# Tuning a minibinder against an Actinomycetota HNH endonuclease

The surface covered by this 75-residue minibinder spanned helices, strands and loops of an HNH endonuclease from Actinomycetota. It combined aromatic and aliphatic side chains with loops rich in proline and glycine, along with scattered glutamates and arginines. All structures here were modeled, so every effect on binding is a prediction rather than a measurement.

Target sequence: MDGAGGVTDVLARIRAGRPAPAQAGERCEMCAEPIADQHQHVVNVEGRQLMCVCRGCYLLFTGTEAELRYRAVPDRYLAFDDFSLDRPLWEALQIPVGLAFFFHNSAMDRTVAFYPGPAGATESELDLSAWSDLRAADPRVDMPAADTEALLVRVAADHSAPRAYLLPIDACYEFVGRLRMLWRGFDGGQDVRSYIDEFFELLDARSRRVERP

Starting binder sequence: KIKLIKEAYKRIRNPDDALMMYFLAYGEDITPEIEEELKEFYEENIAGEEFDEEEYESLNGWPNSYVDRYMRRYR

Here is the predicted structure of the unmutated complex.
């Protein structure tokens, strides 16, 4: 903000303030401004990176302009009523646990699946024909925006009543991060079960319902 | 139940990982019988296998960079 001197330049410096000193705590990954523990995110599309940002930097990327390298992660939650998923279709996706999230990376022009594992979010080798069959079974799987939103699917062991949601990818990564923390203190499933149940209760309460087309 | 272990083979470093993956797959309480069964499966089929460090590291993609940052906040 500071430039060559002048009366107007001095006033601009005073309004803008001095460069912030180095500070402890979380900082915006674009401008280094200190930020709260709960903050907004943008996606670096080509680097496949989720970035913690201040509100000012966030707002630069909320536009709908094409070709942006960074995209603000929105705050949209949908629940897909009567989601269409049977056991053979789920098994064809080759995901070893009963929950996964799927998102489309626009720079690579492909959809990837992730599920929780010991290293955090583990990428599944997604079978393209199985994914195509899932899309044919329920076209709502295409509703999540590329790069910033995901489809979260939860399937019980008996494959009864599968659940599916559209949610922002930062919520997905916080969910995986929380499971990773509980993984370190694994207590026979008590804390993990409670957290998973609470998370899906919050999803149900927050999400707008979308009927099967 | 073998599907869980086969799919997680490259990422299971110890029996506790197998127990957590079992819970995530089936949502069942871990009984001593299940724990022993998974430990035996791990020892017979997974322990001693060459761990593919390159493949494991190639799966550390974009979600895990954020997850790692999250975990550092709460260490």
């Amino acid at each position: 903000m500071d430039g060559a001197g002048g009366v107007t330049d001095v006033l601009a410096r005073i309004r803008a303030g001095r460069p912030a000193p180095a500070q402890a705590g979380e900082r915006c990954e674009m401008c280094a401004e200190p930020i709260a523990d709960q903050h907004q995110h943008v996606v670096n599309v080509e680097g496949r990176q989720l970035m913690c940002v201040c509100r000012g930097c966030y707002l630069l990327f909320t536009g709908t302009e094409a070709e942006l390298r960074y995209r603000a992660v929105p705050d949209r939650y949908l629940a897909f009523d009567d989601f269409s998923l049977d056991r053979p279709l789920w098994e064809a996706l080759q995901i070893p646990v009963g929950l996964a999230f799927f998102f489309h990376n626009s720079a690579m022009d492909r959809t990837v699946a992730f599920y929780p594992g010991p290293a955090g979010a583990t990428e599944s080798e997604l079978d393209l024909s199985a994914w195509s069959d899932l899309r044919a079974a329920d076209p709502r799987v295409d509703m999540p925006a590329a790069d910033t939103e995901a489809l979260l699917v939860r399937v019980a062991a008996d494959h009864s009543a599968p659940r599916a949601y559209l949610l922002p990818i930062d919520a997905c990564y916080e969910f995986v991060g929380r499971l990773r923390m509980l993984w370190r203190g694994f207590d026979g499933g008590q804390d993990v079960r409670s957290y998973i149940d609470e998370f899906f209760e919050l999803l149900d309460a927050r999400s707008r319902r979308v009927e099967r087309p | 139940k073998i599907k869980l272990i086969k799919e997680a083979y490259k990422r299971i470093r110890n029996p506790d990982d197998a127990l957590m993956m079992y819970f995530l797959a089936y949502g069942e309480d871990i009984t001593p019988e299940i724990e022993e069964e998974l430990k035996e499966f791990y020892e017979e089929n997974i322990a001693g296998e060459e761990f593919d460090e390159e493949e494991y590291e190639s799966l550390n993609g974009w979600p895990n960079s954020y997850v790692d940052r999250y975990m550092r906040r709460y260490r």

At the start, binder helix 2 lay against target Val97 and Trp183, and the following loop reached target Arg193. Binder helix 4 ran past target Ala121, Tyr173 and Met181, while the binder's N-terminal region met target Pro96 and Thr122. Each round tested one binder mutation against the template, meaning the best design so far.

## Helix 4 and the N-terminal loop

In round 1, Pro63Tyr was predicted to weaken binding and was set aside. The proline, in helix 4, had nestled against target Phe114, Ala121 and Tyr173. The tyrosine variant could not be placed reliably, leaving its contacts unknown. A large aromatic side chain may simply have been too bulky for a site occupied by a compact ring.

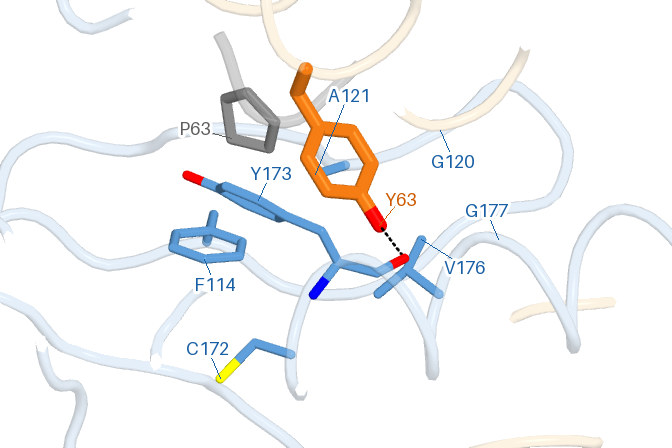
Pro63Tyr near target Phe114, Ala121 and Tyr173, with the old side chain in gray, the new one in orange and target residues in blue. The close-ups each come from a single predicted structure, whose polar contacts are dashed; some don't hold up in repeat predictions, and the text doesn't count them.

Round 2 brought Ile5Pro, which was predicted to strengthen binding and became part of the template. Isoleucine had made no lasting contact from this loop position, whereas proline rested against target Pro96. Proline offers a nonpolar ring and restricts the backbone, and either property could have helped. Elsewhere, binder Lys10 gained a salt bridge to target Glu125 and binder Asp16 a hydrogen bond to target Trp183, although binder Trp62 lost contact with target Gln49.

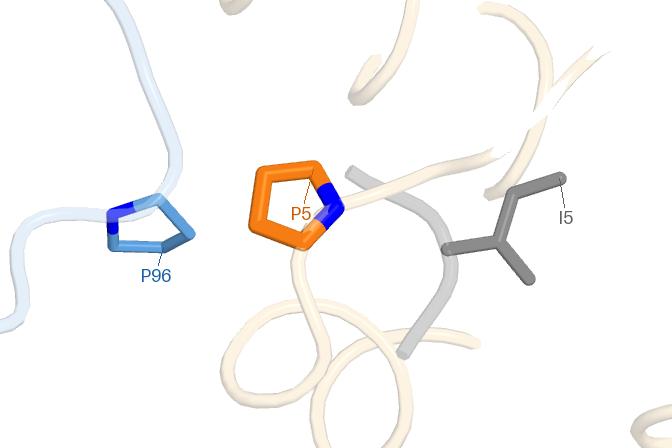
Ile5Pro beside target Pro96, with the old binder superimposed on the new pose.

Arg69Gln, in round 3, left predicted binding about the same, so the template kept arginine. This helix 4 residue had formed a salt bridge with target Glu29, while the neutral glutamine only grazed target Gln49 and Leu50. The charge pair apparently added little, as can happen when the cost of shedding water offsets the attraction.

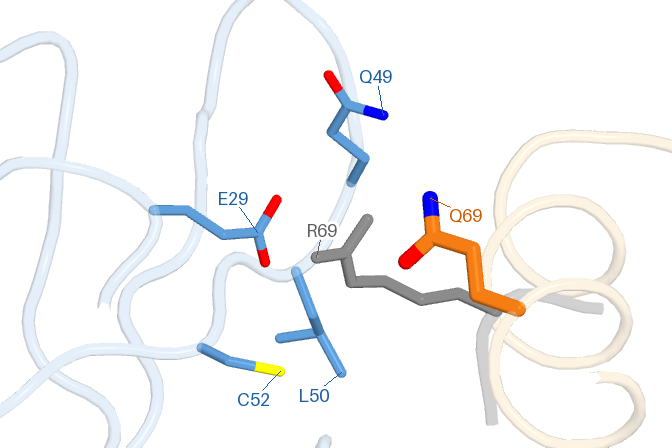
Arg69Gln with target Glu29, Gln49, Leu50 and Cys52.

In round 4, Ser65Tyr made no appreciable difference to predicted binding and was not kept. Serine had lightly brushed target Arg48, and tyrosine found no consistent partner, though neighboring binder Asn64 gained contact with target Gly120. The added aromatic surface seemed to have nothing to bury itself against.

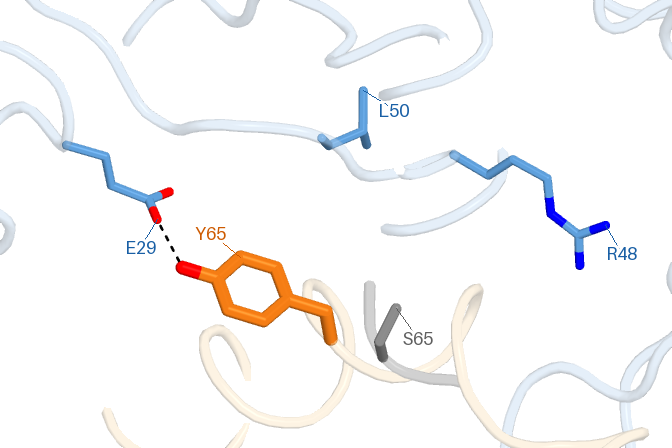
Ser65Tyr with target Glu29, Arg48 and Leu50.

## Helices 1 and 2 and the adjoining loop

Round 5 tested Glu7Asp, which was predicted to weaken binding and was dropped. From helix 1, glutamate had leaned on target Pro96 despite lying near the like charge of target Glu125. Aspartate, shorter by one methylene group, held no stable contact, and the salt bridge from binder Lys10 to target Glu125 disappeared. Helix 4 contacts also shifted, but the loss of packing at target Pro96 offered a plausible local explanation.

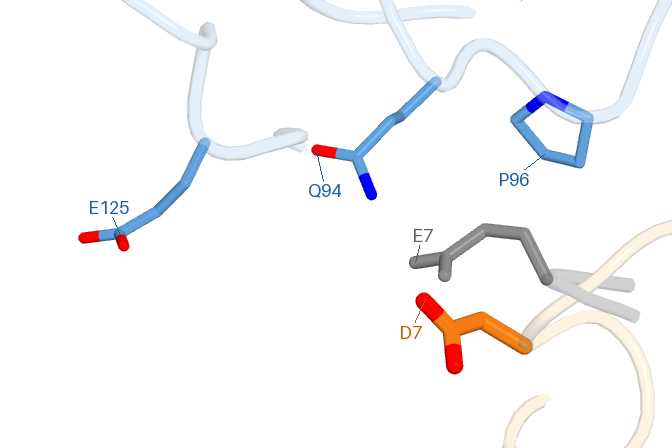
Glu7Asp near target Gln94, Pro96 and Glu125.

With Leu19Met in round 6, binding was predicted to strengthen, and the variant became the template. Leucine in helix 2 had only skimmed target Trp183, and methionine touched that residue and target Gly185 just as lightly, so local contacts did not explain the gain. Farther away, binder Val67 met target Tyr173 and binder Arg73 hydrogen-bonded to target His39, while binder Tyr70 left target Gly177. The flexible methionine may have let the binder settle differently.

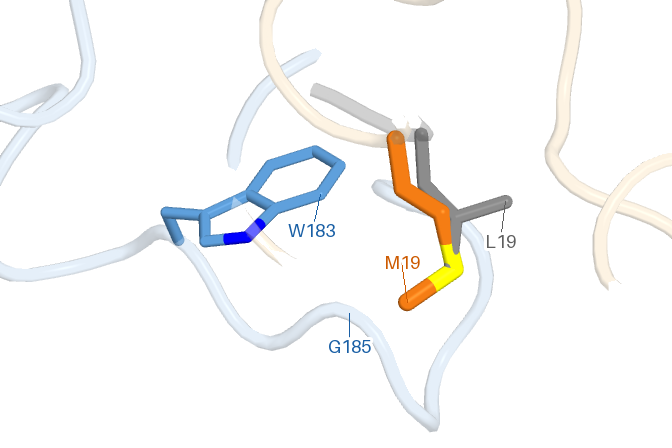
Leu19Met beside target Trp183 and Gly185.

Asp29Gln was predicted to leave binding essentially unchanged in round 7 and was not adopted. In the loop after helix 2, it exchanged a salt bridge with target Arg193 for packing against target Gly188. Either the new contact compensated or the salt bridge had contributed little.

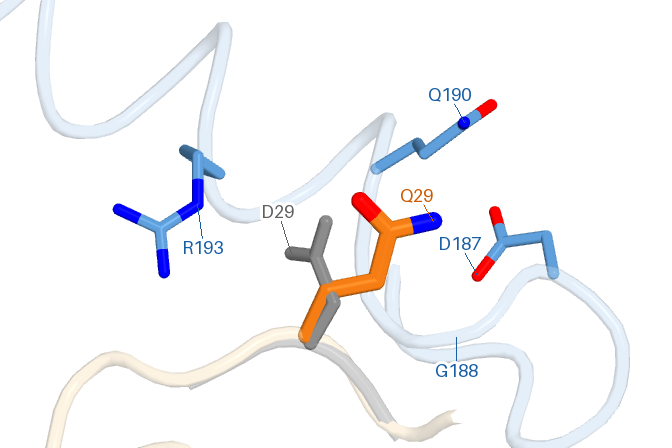
Asp29Gln with target Asp187, Gly188, Gln190 and Arg193.

Round 8 introduced Glu7Pro, with no real change in predicted binding, and glutamate stayed. Proline preserved the contact with target Pro96 and added one with target Gln94. Binder Ala8 also reached target Pro96, and binder Tyr74 hydrogen-bonded to target Arg178, without net benefit. Set beside the aspartate result, this suggested that touching target Pro96 mattered more here than carrying a negative charge.

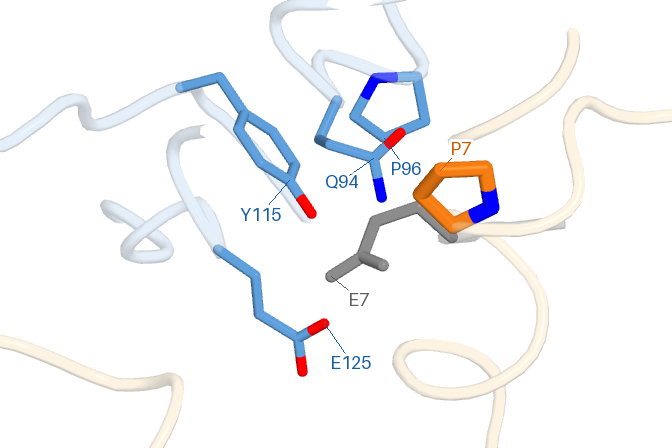
Glu7Pro near target Gln94, Pro96, Tyr115 and Glu125.

In round 9, Ala25Gly was predicted to weaken binding sharply, and the template retained alanine. This helix 2 residue had made only glancing contacts with target Pro96, Val97, Gly98 and Ala157. The glycine variant gave no trustworthy bound arrangement, so the cause remained uncertain. Glycine lacks alanine's methyl group and frees the backbone, which could have destabilized a helix central to the interface.

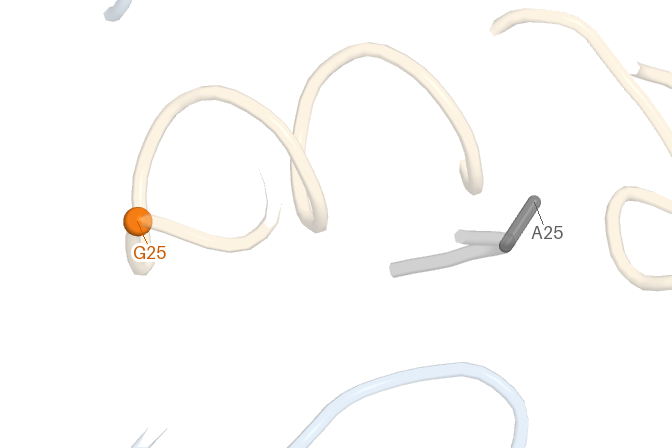
Ala25Gly, with the old binder superimposed on the new pose and no target residue near enough to be drawn.

## Helix 4 and the loop after helix 2

Tyr70Gln, in round 10, had a roughly neutral predicted effect and was not carried forward. Tyrosine had lain against target Glu174, whereas glutamine made only faint contact with target Glu26 and Cys52. Binder Arg73 lost its hydrogen bond to target His39, and binder Tyr74 parted from target Met181. These interactions along helix 4 appeared dispensable in this template.

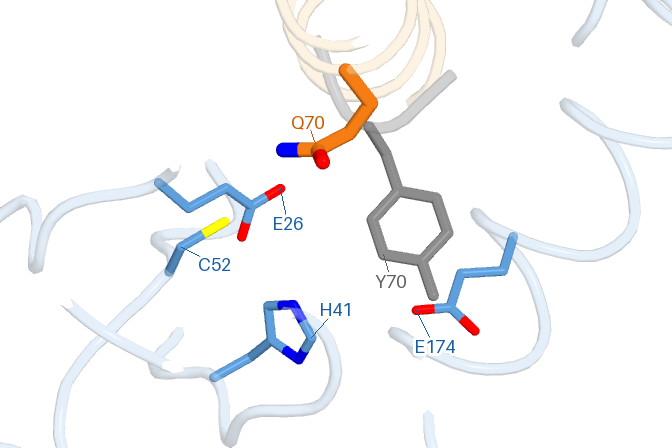
Tyr70Gln with target Glu26, His41, Cys52 and Glu174.

For Gly27Leu in round 11, the prediction was much weaker binding, so glycine remained. Its backbone had hydrogen-bonded to target Arg193, but leucine lost that bond and merely brushed target Arg154 and Val155. Binder Arg11 also lost a hydrogen bond to the backbone of target Glu123, and binder Tyr74 lost contact with target Arg178. Glycine can adopt backbone angles that strain other residues, and this loop may have depended on that freedom.

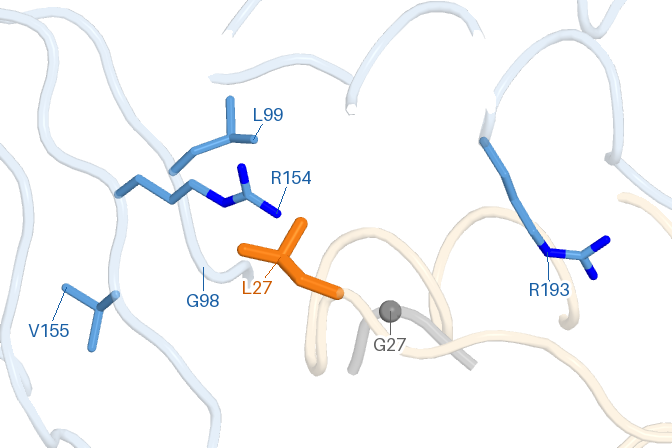
Gly27Leu with target Gly98, Leu99, Arg154, Val155 and Arg193.

## Around target Pro118 and Thr122

Round 12 tested Arg11Ile, which was predicted to strengthen binding and entered the template. From helix 1, arginine had touched target Thr122 and hydrogen-bonded to target Tyr115 and the backbone of target Glu123. Isoleucine gave up those bonds and fitted against target Tyr115, Pro118 and Thr122. Their rings and methyl group probably suited a compact hydrophobic partner better than a long, charged one. Meanwhile, binder Tyr74 gained a hydrogen bond to the backbone of target Asp9, and binder Pro63 lost contact with target Phe114 and Tyr173.

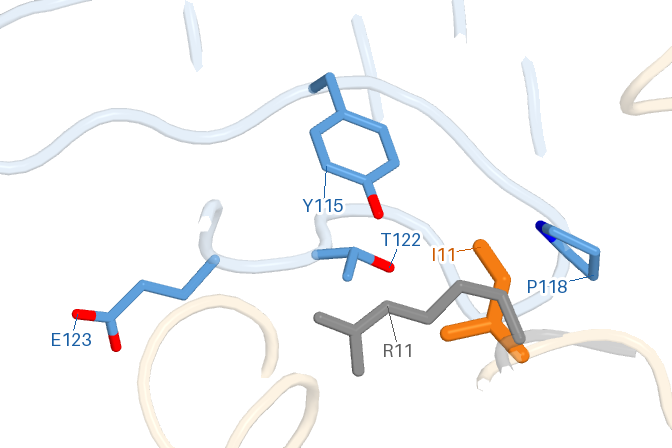
Arg11Ile among target Tyr115, Pro118, Thr122 and Glu123.

Met20Ala was predicted to weaken binding in round 13 and was discarded. Methionine had stretched from helix 2 across target Gly117, Pro118 and Trp183, but alanine reached only the tryptophan. Other losses included the hydrogen bond from binder Asp16 to target Trp183. New contacts, such as binder Leu24 against that tryptophan, apparently could not make up for the missing nonpolar bulk.

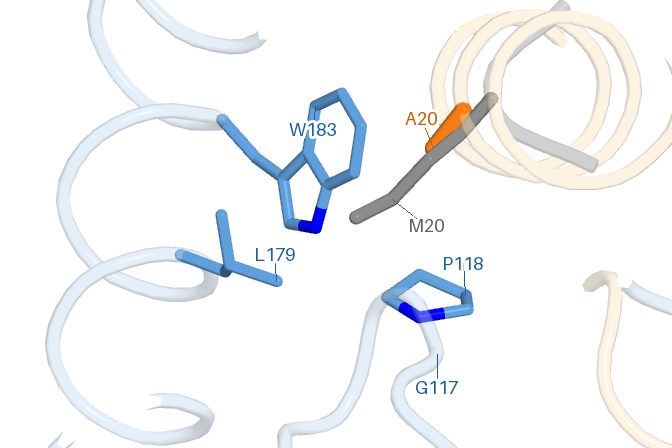
Met20Ala with target Gly117, Pro118, Leu179 and Trp183.

In round 14, Leu59Ser weakened predicted binding, leaving the template as it was. This helix 4 leucine had shared a backbone-to-backbone hydrogen bond with target Glu123, while serine scarcely met target Thr122 and Glu123. Binder Ile11 also lost contact with target Tyr115, and binder Tyr74 lost its bonds to the backbone of target Thr8 and Asp9. Serine has the same backbone groups but favors helices less, so leucine may have helped by holding the main chain in position.

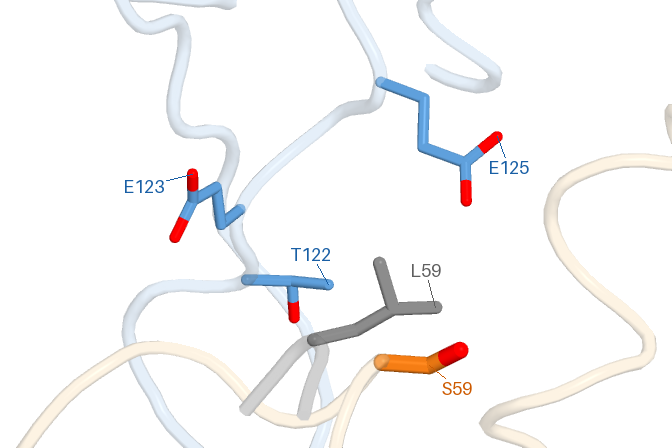
Leu59Ser near target Thr122, Glu123 and Glu125.

## The target loops bearing Pro96 and Trp183

After Glu7Ala in round 15, predicted binding held about level, and the template again kept glutamate. Alanine gave up the hydrogen bond and packing that glutamate now made with target Gln94, and binder Tyr74 lost its hold on target Asp9. However, alanine still touched target Pro96, supporting the inference that this contact counted for more than charge at binder position 7.

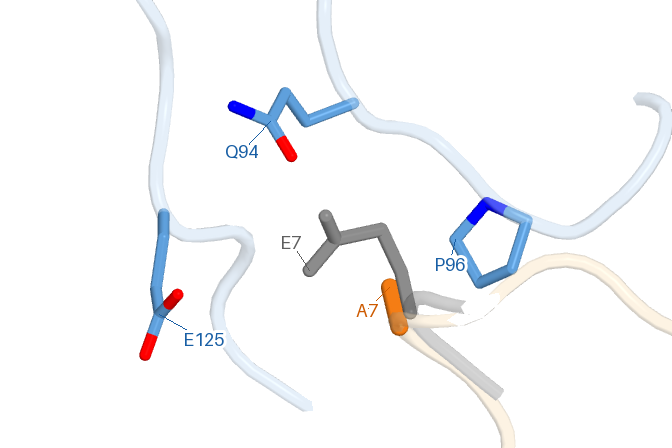
Glu7Ala near target Gln94, Pro96 and Glu125.

Met20Phe, in round 16, was predicted neither to strengthen nor to weaken binding appreciably, so methionine stayed. Phenylalanine covered the same target residues, Gly117, Pro118 and Trp183. Among other shifts, binder Met21 lost contact with target Pro96 and Val97, while binder Trp62 gained a hydrogen bond to target Glu123. Together with Met20Ala, this suggested that the site needed hydrophobic bulk but accepted more than one shape.

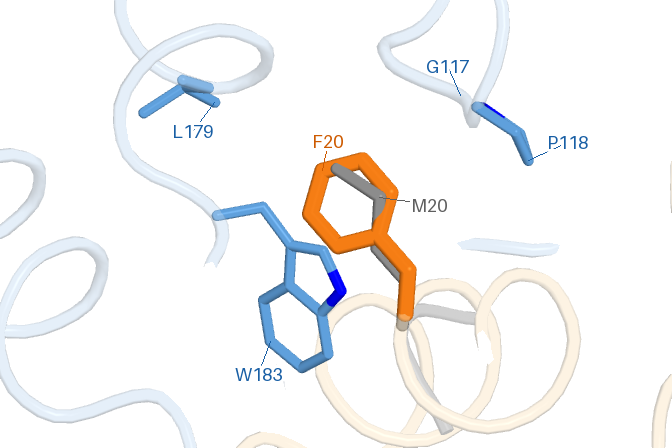
Met20Phe with target Gly117, Pro118, Leu179 and Trp183.

Round 17 brought Ile30Asn, which was predicted to weaken binding greatly and was not retained. Asparagine kept isoleucine's packing and backbone hydrogen bond with target Gly188 and even added contact with target Phe186, so its own contacts did not explain the drop. In helix 2, however, binder Asp16 and Phe23 lost interactions with target Trp183, and binder Leu24 separated from target Pro116. The nonpolar isoleucine may have braced the loop and helix together in a way that a polar amide could not.

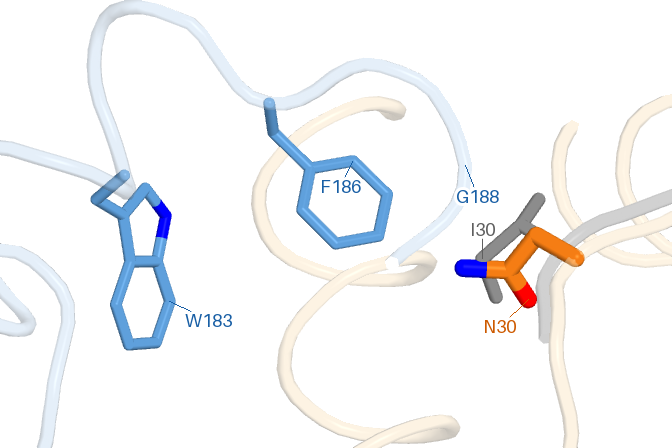
Ile30Asn beside target Trp183, Phe186 and Gly188.

## The interface as a whole

The best design in the series was the template from round 12, carrying Ile5Pro/Arg11Ile/Leu19Met. It was predicted to bind far more strongly than the starting design, and its interface was modeled with confidence.

Final binder sequence: KIKLPKEAYKIIRNPDDAMMMYFLAYGEDITPEIEEELKEFYEENIAGEEFDEEEYESLNGWPNSYVDRYMRRYR

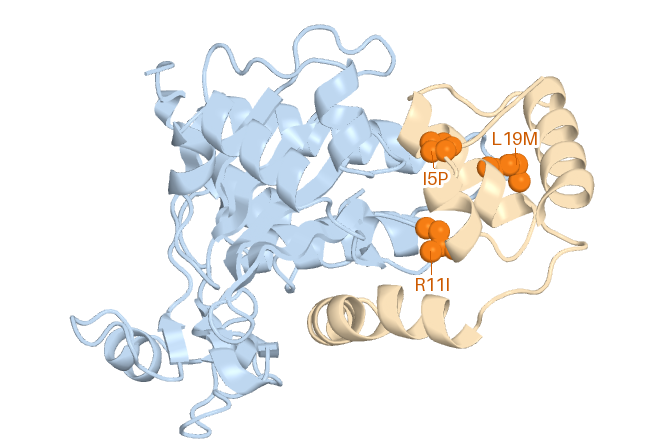
The whole final complex, with the target in pale blue, the binder in pale orange and side chains that differ from the start as orange spheres.

The predictions favored close nonpolar packing. On the binder, that meant proline at position 5 and a residue at 7 able to touch target Pro96, isoleucine at 11 against target Tyr115, Pro118 and Thr122, and methionine or phenylalanine at 20 spanning target Pro118 and Trp183. Methionine was preferred to leucine at binder position 19 for less clear reasons. Binder Phe23, Leu24, Trp62, Tyr66 and Tyr74 also lined the interface, although their substitution went untested.

The predictions also favored keeping binder Ala25, Gly27, Ile30 and Leu59, probably because they supported the backbone's shape, whereas positions 29, 65, 69 and 70 tolerated the replacements tried. The binder changes to avoid were added bulk at 27 or 63, aspartate at 7, a small side chain at 20, glycine at 25, and polar replacements at 30 or 59.